# Fitting an antibody to an arginine-rich face of a MoaD/ThiS protein

How do you grip a surface that mixes charge, grease and bare backbone? This site on a MoaD/ThiS family protein from Sphingomonas offers several arginines, a few hydrophobic side chains and a glycine-tipped tail. Arginine complicates the choice of partner, because it can pair with an acid, donate hydrogen bonds to a neutral group or lay its long stem against something nonpolar.

The target sequence: MKVRFYGRLGEMLGAEIDVDPPAGTDTVLKLREVLVQTYPDASTDLRQRSRACIADTMVSEDHKLLGTETIEFFPPLSGG

The starting antibody Fv: VH: DVQLKQSGPGLVQPSQSLSITCTVSGFSLTDYAVHWVRQSPGKGLEWLGVIFSDGDLDYNAAFISRLTISKDNSKSQVFFKMNSLQANDTGIYYCGREPNPDIIDYWGQGTSVTVSS VL: DIQMTQTTSSLSASLGDRVTISCRASQDIWNLLNWYQQKPDGTVKLLIYYANKLHSGVPSRFSGSGSGTDYSLTISNLEQEDIATYFCQQELSTTATFGGGTKLEIK

The predicted pose of the binder on its target:
Amino acid sequence: MKVRFYGRLGEMLGAEIDVDPPAGTDTVLKLREVLVQTYPDASTDLRQRSRACIADTMVSEDHKLLGTETIEFFPPLSGG
Amino acid sequence: DVQLKQSGPGLVQPSQSLSITCTVSGFSLTDYAVHWVRQSPGKGLEWLGVIFSDGDLDYNAAFISRLTISKDNSKSQVFFKMNSLQANDTGIYYCGREPNPDIIDYWGQGTSVTVSS
Amino acid sequence: DIQMTQTTSSLSASLGDRVTISCRASQDIWNLLNWYQQKPDGTVKLLIYYANKLHSGVPSRFSGSGSGTDYSLTISNLEQEDIATYFCQQELSTTATFGGGTKLEIK
Repeated sequence: MKVRFYGRLGEMLGAEIDVDPPAGTDTVLKLREVLVQTYPDASTDLRQRSRACIADTMVSEDHKLLGTETIEFFPPLSGG
Repeated sequence: DVQLKQSGPGLVQPSQSLSITCTVSGFSLTDYAVHWVRQSPGKGLEWLGVIFSDGDLDYNAAFISRLTISKDNSKSQVFFKMNSLQANDTGIYYCGREPNPDIIDYWGQGTSVTVSS
Repeated sequence: DIQMTQTTSSLSASLGDRVTISCRASQDIWNLLNWYQQKPDGTVKLLIYYANKLHSGVPSRFSGSGSGTDYSLTISNLEQEDIATYFCQQELSTTATFGGGTKLEIK
């Protein structure tokens, strides 16, 4: 599946990567933790400073994944 | 069991500083962010700031000049200090755990603060 | 900042009633909305996140609904322990903002 990163995550990890997630990675939360394991220096930005979006819709951590989607990680809106 | 226990003085004189310690258990400060929120009669609930797992900080712009948040991961403690308190700073101050951006799932018991002249 | 409005500041209802508490955002917040319960002793708990997701341990008589700018918390079969003030909070912005609260009393 394709993963896109915006803001600081994009600067740290690049704008887009391809991920072949392990079997059982069937929620947004599980994918987020796979990315944290792959990129431990981005763990706080991945867990605490990003929201997941699929097909232009913000999705919750329990949102089910098929493994073929494009998922995007956006920073929250900030005053800075 | 996830808990956040708050300590600190309840009565503060004008222009003095407020210090609150939030002691956490059932989770690590290296895994979760901690937020500070207050409730006042005039303004209701106001977000004050957050300390992230990596120690990075974000403050409400209205408070940034007088607010300091810090932590000691090994003691499981988050420290809140606000300077130059005035009467309109009277209220209840809470710490809270963030499992996901801007969600506070477990709250401390609150510290009631009265600023009297 | 995103303003959150709860136009009803207090509400009286009877045990067993269905109660709906409303919250409006000043802009579309894409279901990024939380509901909190504050008991009379000051204890605060998360009830609902992402507009309609029930937090662990929260009774199923609580539910959330809405989209865009308009959101609601519904309590079915009201119980004595539900005496509290209920706050909505948007999570779209890092500068979190809260509704003014709705105090629920049982008559």

All structures and binding outcomes here are computed, and none has been measured. Antibody residues are marked heavy or light and numbered sequentially along each chain, while unmarked residues belong to the target. Each variant is built on and compared with the incumbent, the best design so far.

## Heavy CDR2 and the light-chain loops

What is the expected binding outcome of heavy D54E with light K53R? Heavy D54 rests against T44 and forms a salt bridge with R49, while light K53 only grazes the target's S60 and D62.

Prediction: Probably much weaker binding, so the starting design stays. The variant cannot be placed reliably on the target, leaving no contacts to interpret. Both substitutions preserve charge, and either could be responsible.

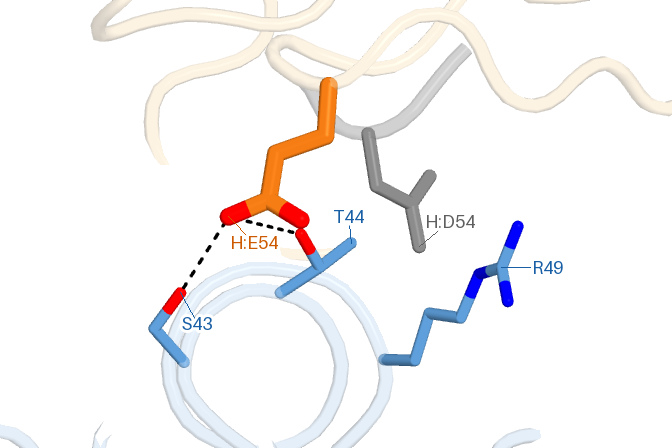
Heavy D54E near target S43, T44 and R49, with the old side chain gray, the new one orange and target residues blue. In every panel, a dashed line is a polar contact in that particular model; the discussion ignores those that don't recur across predictions.

What's the binding outcome of light W30R with light T94S? The tryptophan just brushes M58, and the threonine hydrogen-bonds to the L77 backbone through both its main chain and its side chain.

Prediction: An improvement, and both substitutions carry forward. Light R30 settles against M58, light S94 keeps the bonds to L77, and heavy S53 gains a hydrogen bond to T44. The arginine's closer fit may help, though the two substitutions cannot be separated.

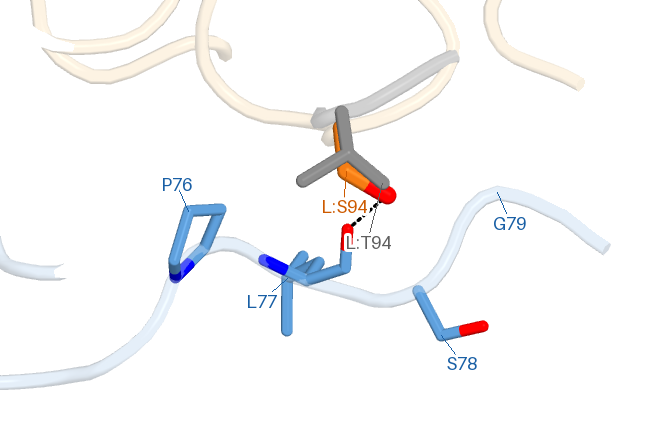
Light T94S beside target P76, L77, S78 and G79.

## Around R51 and the target's tail

Any binding benefit from heavy P101V, heavy D102Q and light E91I together? The proline leans on Q48, and both acids form salt bridges with R51.

Prediction: Yes, a large benefit, making this the incumbent. Heavy V101 nestles among Q48, R49, S50, R51 and P76. Heavy Q102 hydrogen-bonds to R51 and touches P76, while light I91 lies against R51 and retains a main-chain bond to it. Light S94 and T95 also bond to the G79 backbone. Close packing around R51 seems to outweigh the lost salt bridges, but the credit belongs to the set.

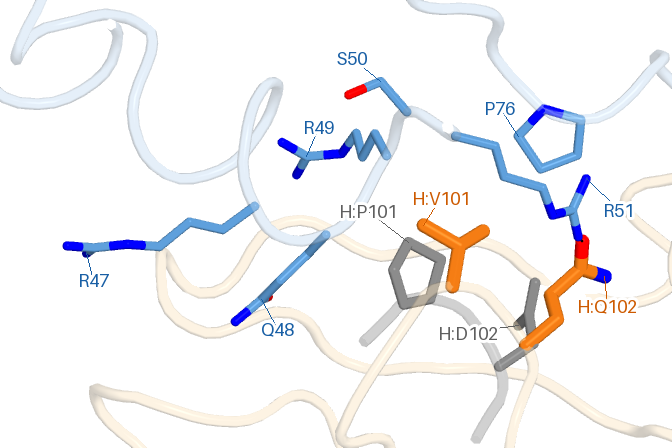
Heavy P101V and D102Q with target R47 through R51 and P76.

What should we expect from heavy V101Y? The valine it replaces contacts P76 and the stretch from Q48 to R51.

Prediction: Probably greatly diminished binding, so valine stays. Tyrosine merely skims R47, and heavy Q102 loses touch with P76. The ring is likely too large for the space valine occupies.

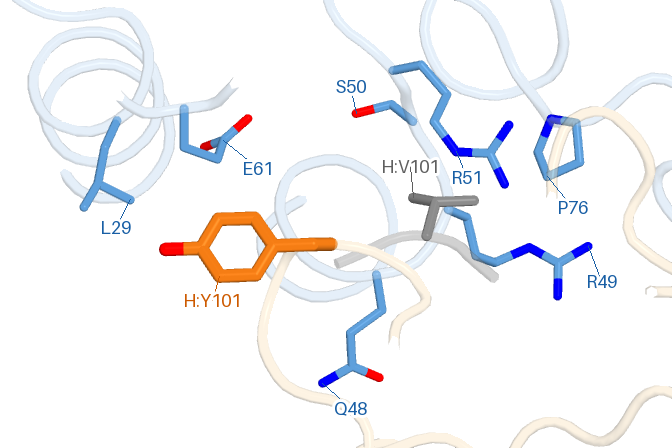
Heavy V101Y with target Q48 through R51, E61 and P76.

What's the binding outcome of heavy D56Y with light S94L? The aspartate forms salt bridges with R8 and R49, and the serine bonds to the backbone of L77 and G79.

Prediction: No meaningful shift, and the incumbent holds. Heavy Y56 lies against R49 without the salt bridges, while light L94 keeps only its main-chain bond to L77. Those lost polar contacts may contribute little overall, or one substitution may mask the other's cost.

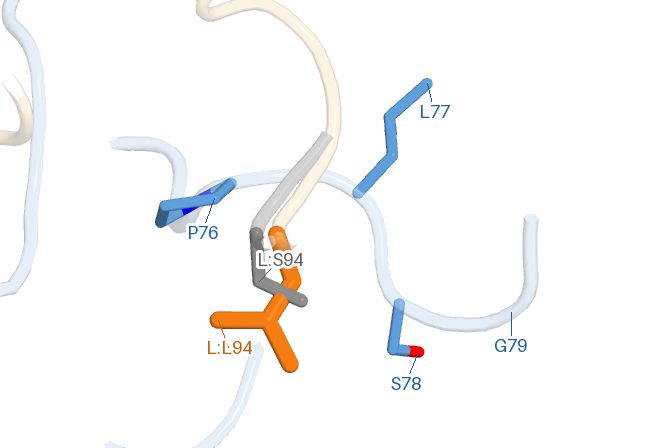
Light S94L alongside target P76 through G79.

Any binding benefit from heavy Q102D alone? The glutamine hydrogen-bonds to R51 and rests on P76.

Prediction: None. It's a major liability and is dropped. Aspartate restores the salt bridge with R51 but misses P76. Perhaps shedding water from a charged group in this snug spot costs more than the ion pair repays.

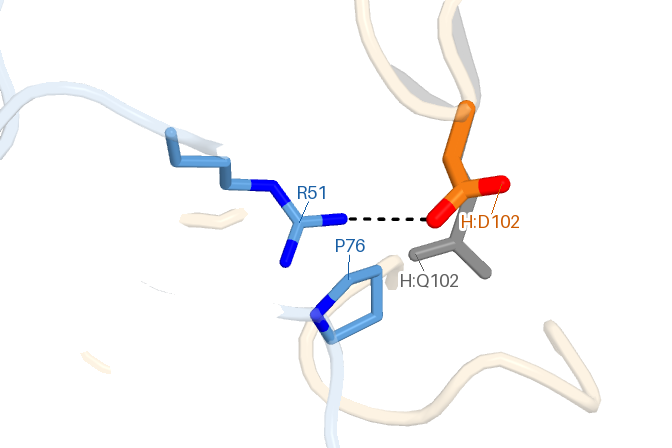
Heavy Q102D next to target R51 and P76.

## Along heavy CDR3

What is the expected outcome of heavy N100Q? The asparagine makes a hydrogen bond to E61.

Prediction: Probably improved binding, and the variant takes over. The longer glutamine rests against E61 without that bond. It may sit more comfortably, although this contact offers little explanation for the gain.

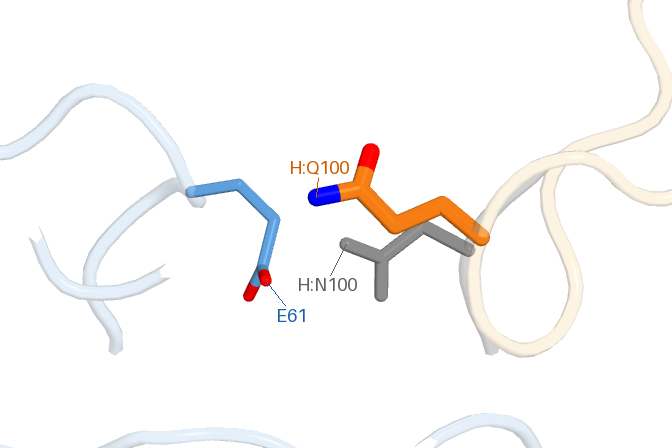
Heavy N100Q beside target E61.

What happens to binding when heavy V101Y is paired with light R30Y? The valine sits between Q48 and P76, and in the incumbent's model light R30 forms a salt bridge and a backbone hydrogen bond with the target's D56.

Prediction: A steep reduction, and neither substitution is kept. Heavy Y101 contacts only R51, light Y30 scarcely reaches M58, and heavy D56 loses its salt bridge to R49. The heavy-chain tyrosine was already very costly alone, so this says little about light position 30.

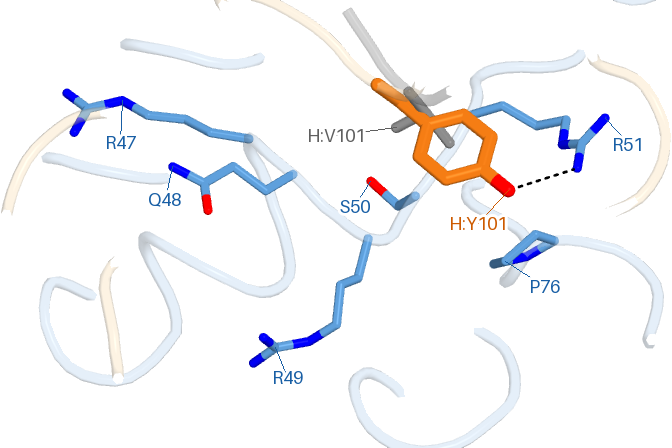
Heavy V101Y with target R47 through R51 and P76.

Any binding benefit from heavy E98D? The glutamate makes only glancing contact with Q48.

Prediction: Yes, a benefit, and aspartate joins the incumbent. Heavy D98 has no persistent contact with the target, so any effect is presumably indirect, perhaps through loop shape. Heavy S53 regains its bond to T44, but that bond also appears in variants that fare badly and is a poor explanation.

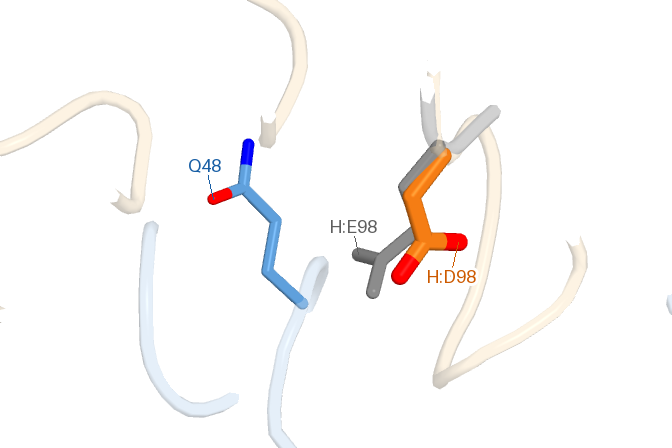
Heavy E98D near target Q48.

## Around Q48 and R49

What is the expected binding outcome of heavy Y32M? This CDR1 tyrosine lightly brushes Q48.

Prediction: Probably unchanged binding, so tyrosine remains. Methionine makes the same faint contact, suggesting that this position adds little to the interface.

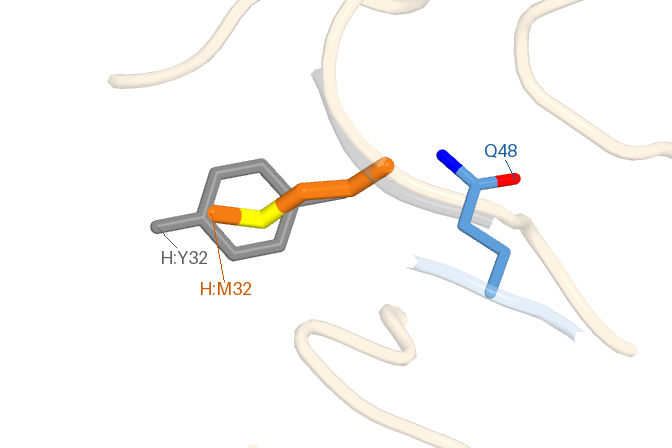
Heavy Y32M near target Q48.

What's the binding outcome of heavy F52W? The phenylalanine lies against Q48 and R49.

Prediction: A large reduction, and phenylalanine stays. Tryptophan touches the same residues, while light S94 loses its bond to G79. The bigger ring may nudge the antibody out of position, but the contacts alone do not account for so large a drop.

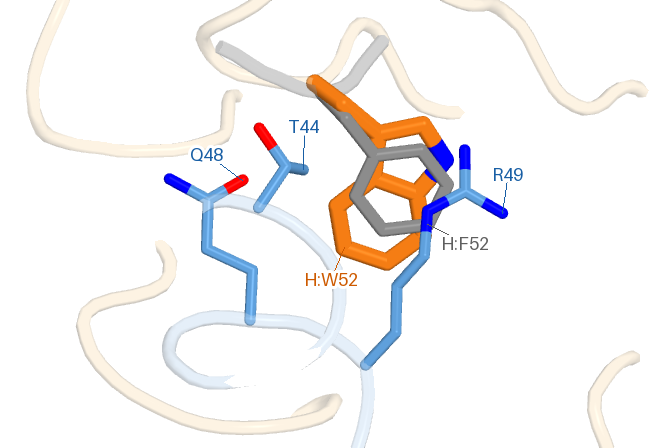
Heavy F52W with target T44, Q48 and R49.

## Where the heavy and light chains meet the target

Any binding benefit from heavy V101F with light L92F? The valine contacts Q48 through R51 and P76, while the leucine rests on L77 and shares a backbone hydrogen bond with it.

Prediction: None. The pair is a serious liability and is discarded. Light F92 preserves the leucine's contacts, but heavy F101 shifts toward the target's R32, keeping S50 and R51 while leaving Q48, R49 and P76. Heavy Q102 also loses P76. Suspicion falls on the heavy-chain ring, though this pair cannot settle it.

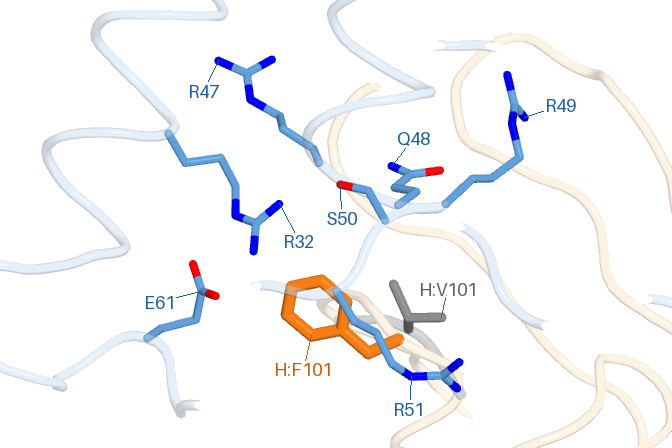
Heavy V101F with target R32, R47 through R51 and E61.

What should we expect from heavy Q100N, V101P and Q102D, which restore the starting residues? In the incumbent, heavy Q100 only grazes E61, heavy V101 spans Q48 to P76, and heavy Q102 engages R51 and P76.

Prediction: Probably far weaker binding, so the incumbent stands. The hydrogen bond to E61 and the salt bridge to R51 return, but proline misses R49, and neither it nor aspartate reaches P76. The aspartate could explain much of the loss, so proline's share is unknown.

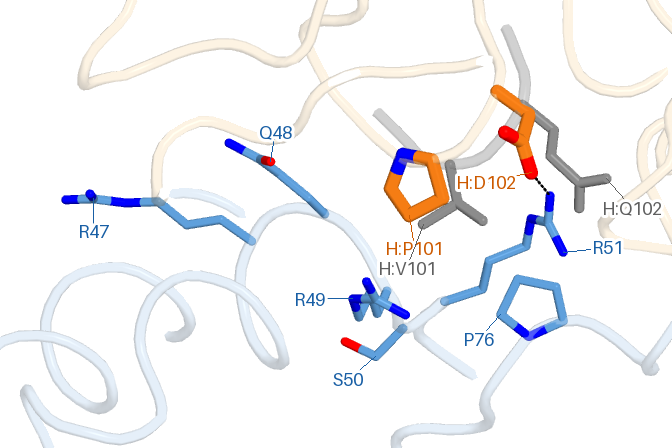
Heavy V101P and Q102D with target R47 through R51 and P76.

What's the binding outcome of light L32W? The leucine sits against R51 and M58.

Prediction: A reduction, and leucine is retained. Tryptophan keeps both partners and the light chain picks up contacts with G80, but light Y50 parts from V59. The added bulk may shift the light chain into a less favorable fit.

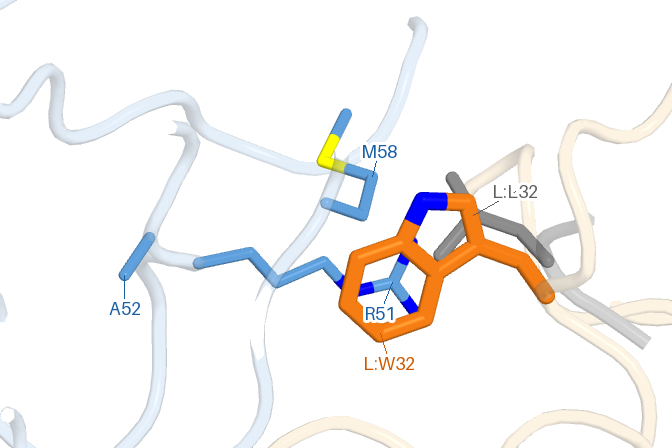
Light L32W with target R51, A52 and M58.

Any binding benefit from heavy V101F by itself? Again, the valine touches Q48 through R51 and P76.

Prediction: None. It's a severe liability, and valine remains. Phenylalanine holds only Q48 and R51, and heavy Q102 again loses P76. This substitution is costly without light L92F, and the resemblance to tyrosine points to ring size as the problem.

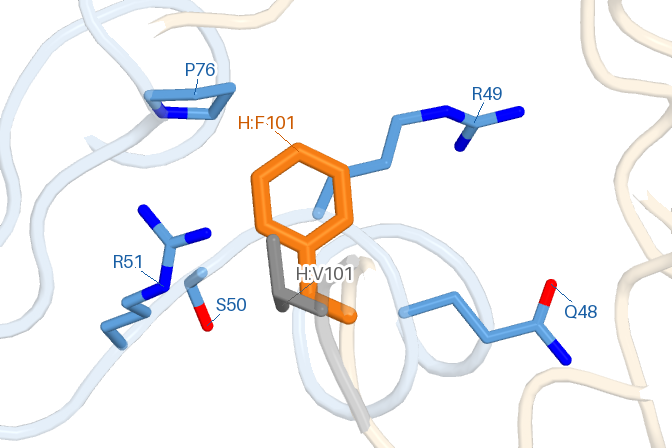
Heavy V101F with target Q48 through R51 and P76.

What is the expected binding outcome of heavy Q102N with light S94V? The glutamine contacts R51 and P76, and the serine bonds to the L77 and G79 backbone.

Prediction: Probably about the same binding, so neither is adopted. Heavy N102 hardly reaches R51, while light V94 keeps its main-chain bond to L77 and now touches P76. Asparagine is close to aspartate in size, which suggests that charge was the trouble at heavy 102, although the new valine could be compensating.

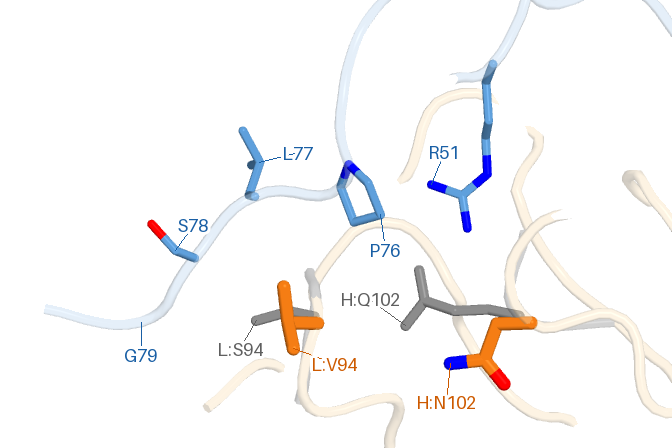
Light S94V and heavy Q102N with target R51 and P76 through G79.

## What this target wants

The best design carries heavy E98D, N100Q, P101V and D102Q with light W30R, E91I and T94S. It is predicted to bind far better than the start, and its interface is modelled with confidence.

The final sequence: VH: DVQLKQSGPGLVQPSQSLSITCTVSGFSLTDYAVHWVRQSPGKGLEWLGVIFSDGDLDYNAAFISRLTISKDNSKSQVFFKMNSLQANDTGIYYCGRDPQVQIIDYWGQGTSVTVSS VL: DIQMTQTTSSLSASLGDRVTISCRASQDIRNLLNWYQQKPDGTVKLLIYYANKLHSGVPSRFSGSGSGTDYSLTISNLEQEDIATYFCQQILSSTATFGGGTKLEIK

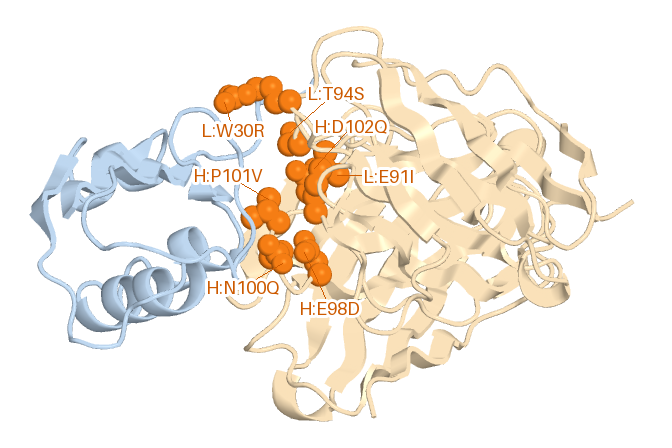
The final complex, with the target pale blue, the antibody pale orange and side chains that differ from the start as orange spheres.

The predictions favor compact, uncharged residues around R51 and P76: valine at heavy 101, a neutral amide at heavy 102, isoleucine at light 91 and leucine at light 32. Beside Q48 and R49, they favor keeping heavy F52, supported by heavy S53's hydrogen bonds and heavy D54's salt bridge. Heavy D56's salt bridges look more negotiable.

Light L92 and S94 hold L77 through main-chain bonds, and light 94 appears to accept several side chains. At the margins, the models prefer heavy D98 and Q100, and light R30 offers the target's D56 a partner.

The predictions argue against aromatic rings at heavy 101, tryptophan at heavy 52 or light 32, and aspartate at heavy 102. Even on this arginine-rich face, they favor a close, neutral fit at R51 over an added salt bridge.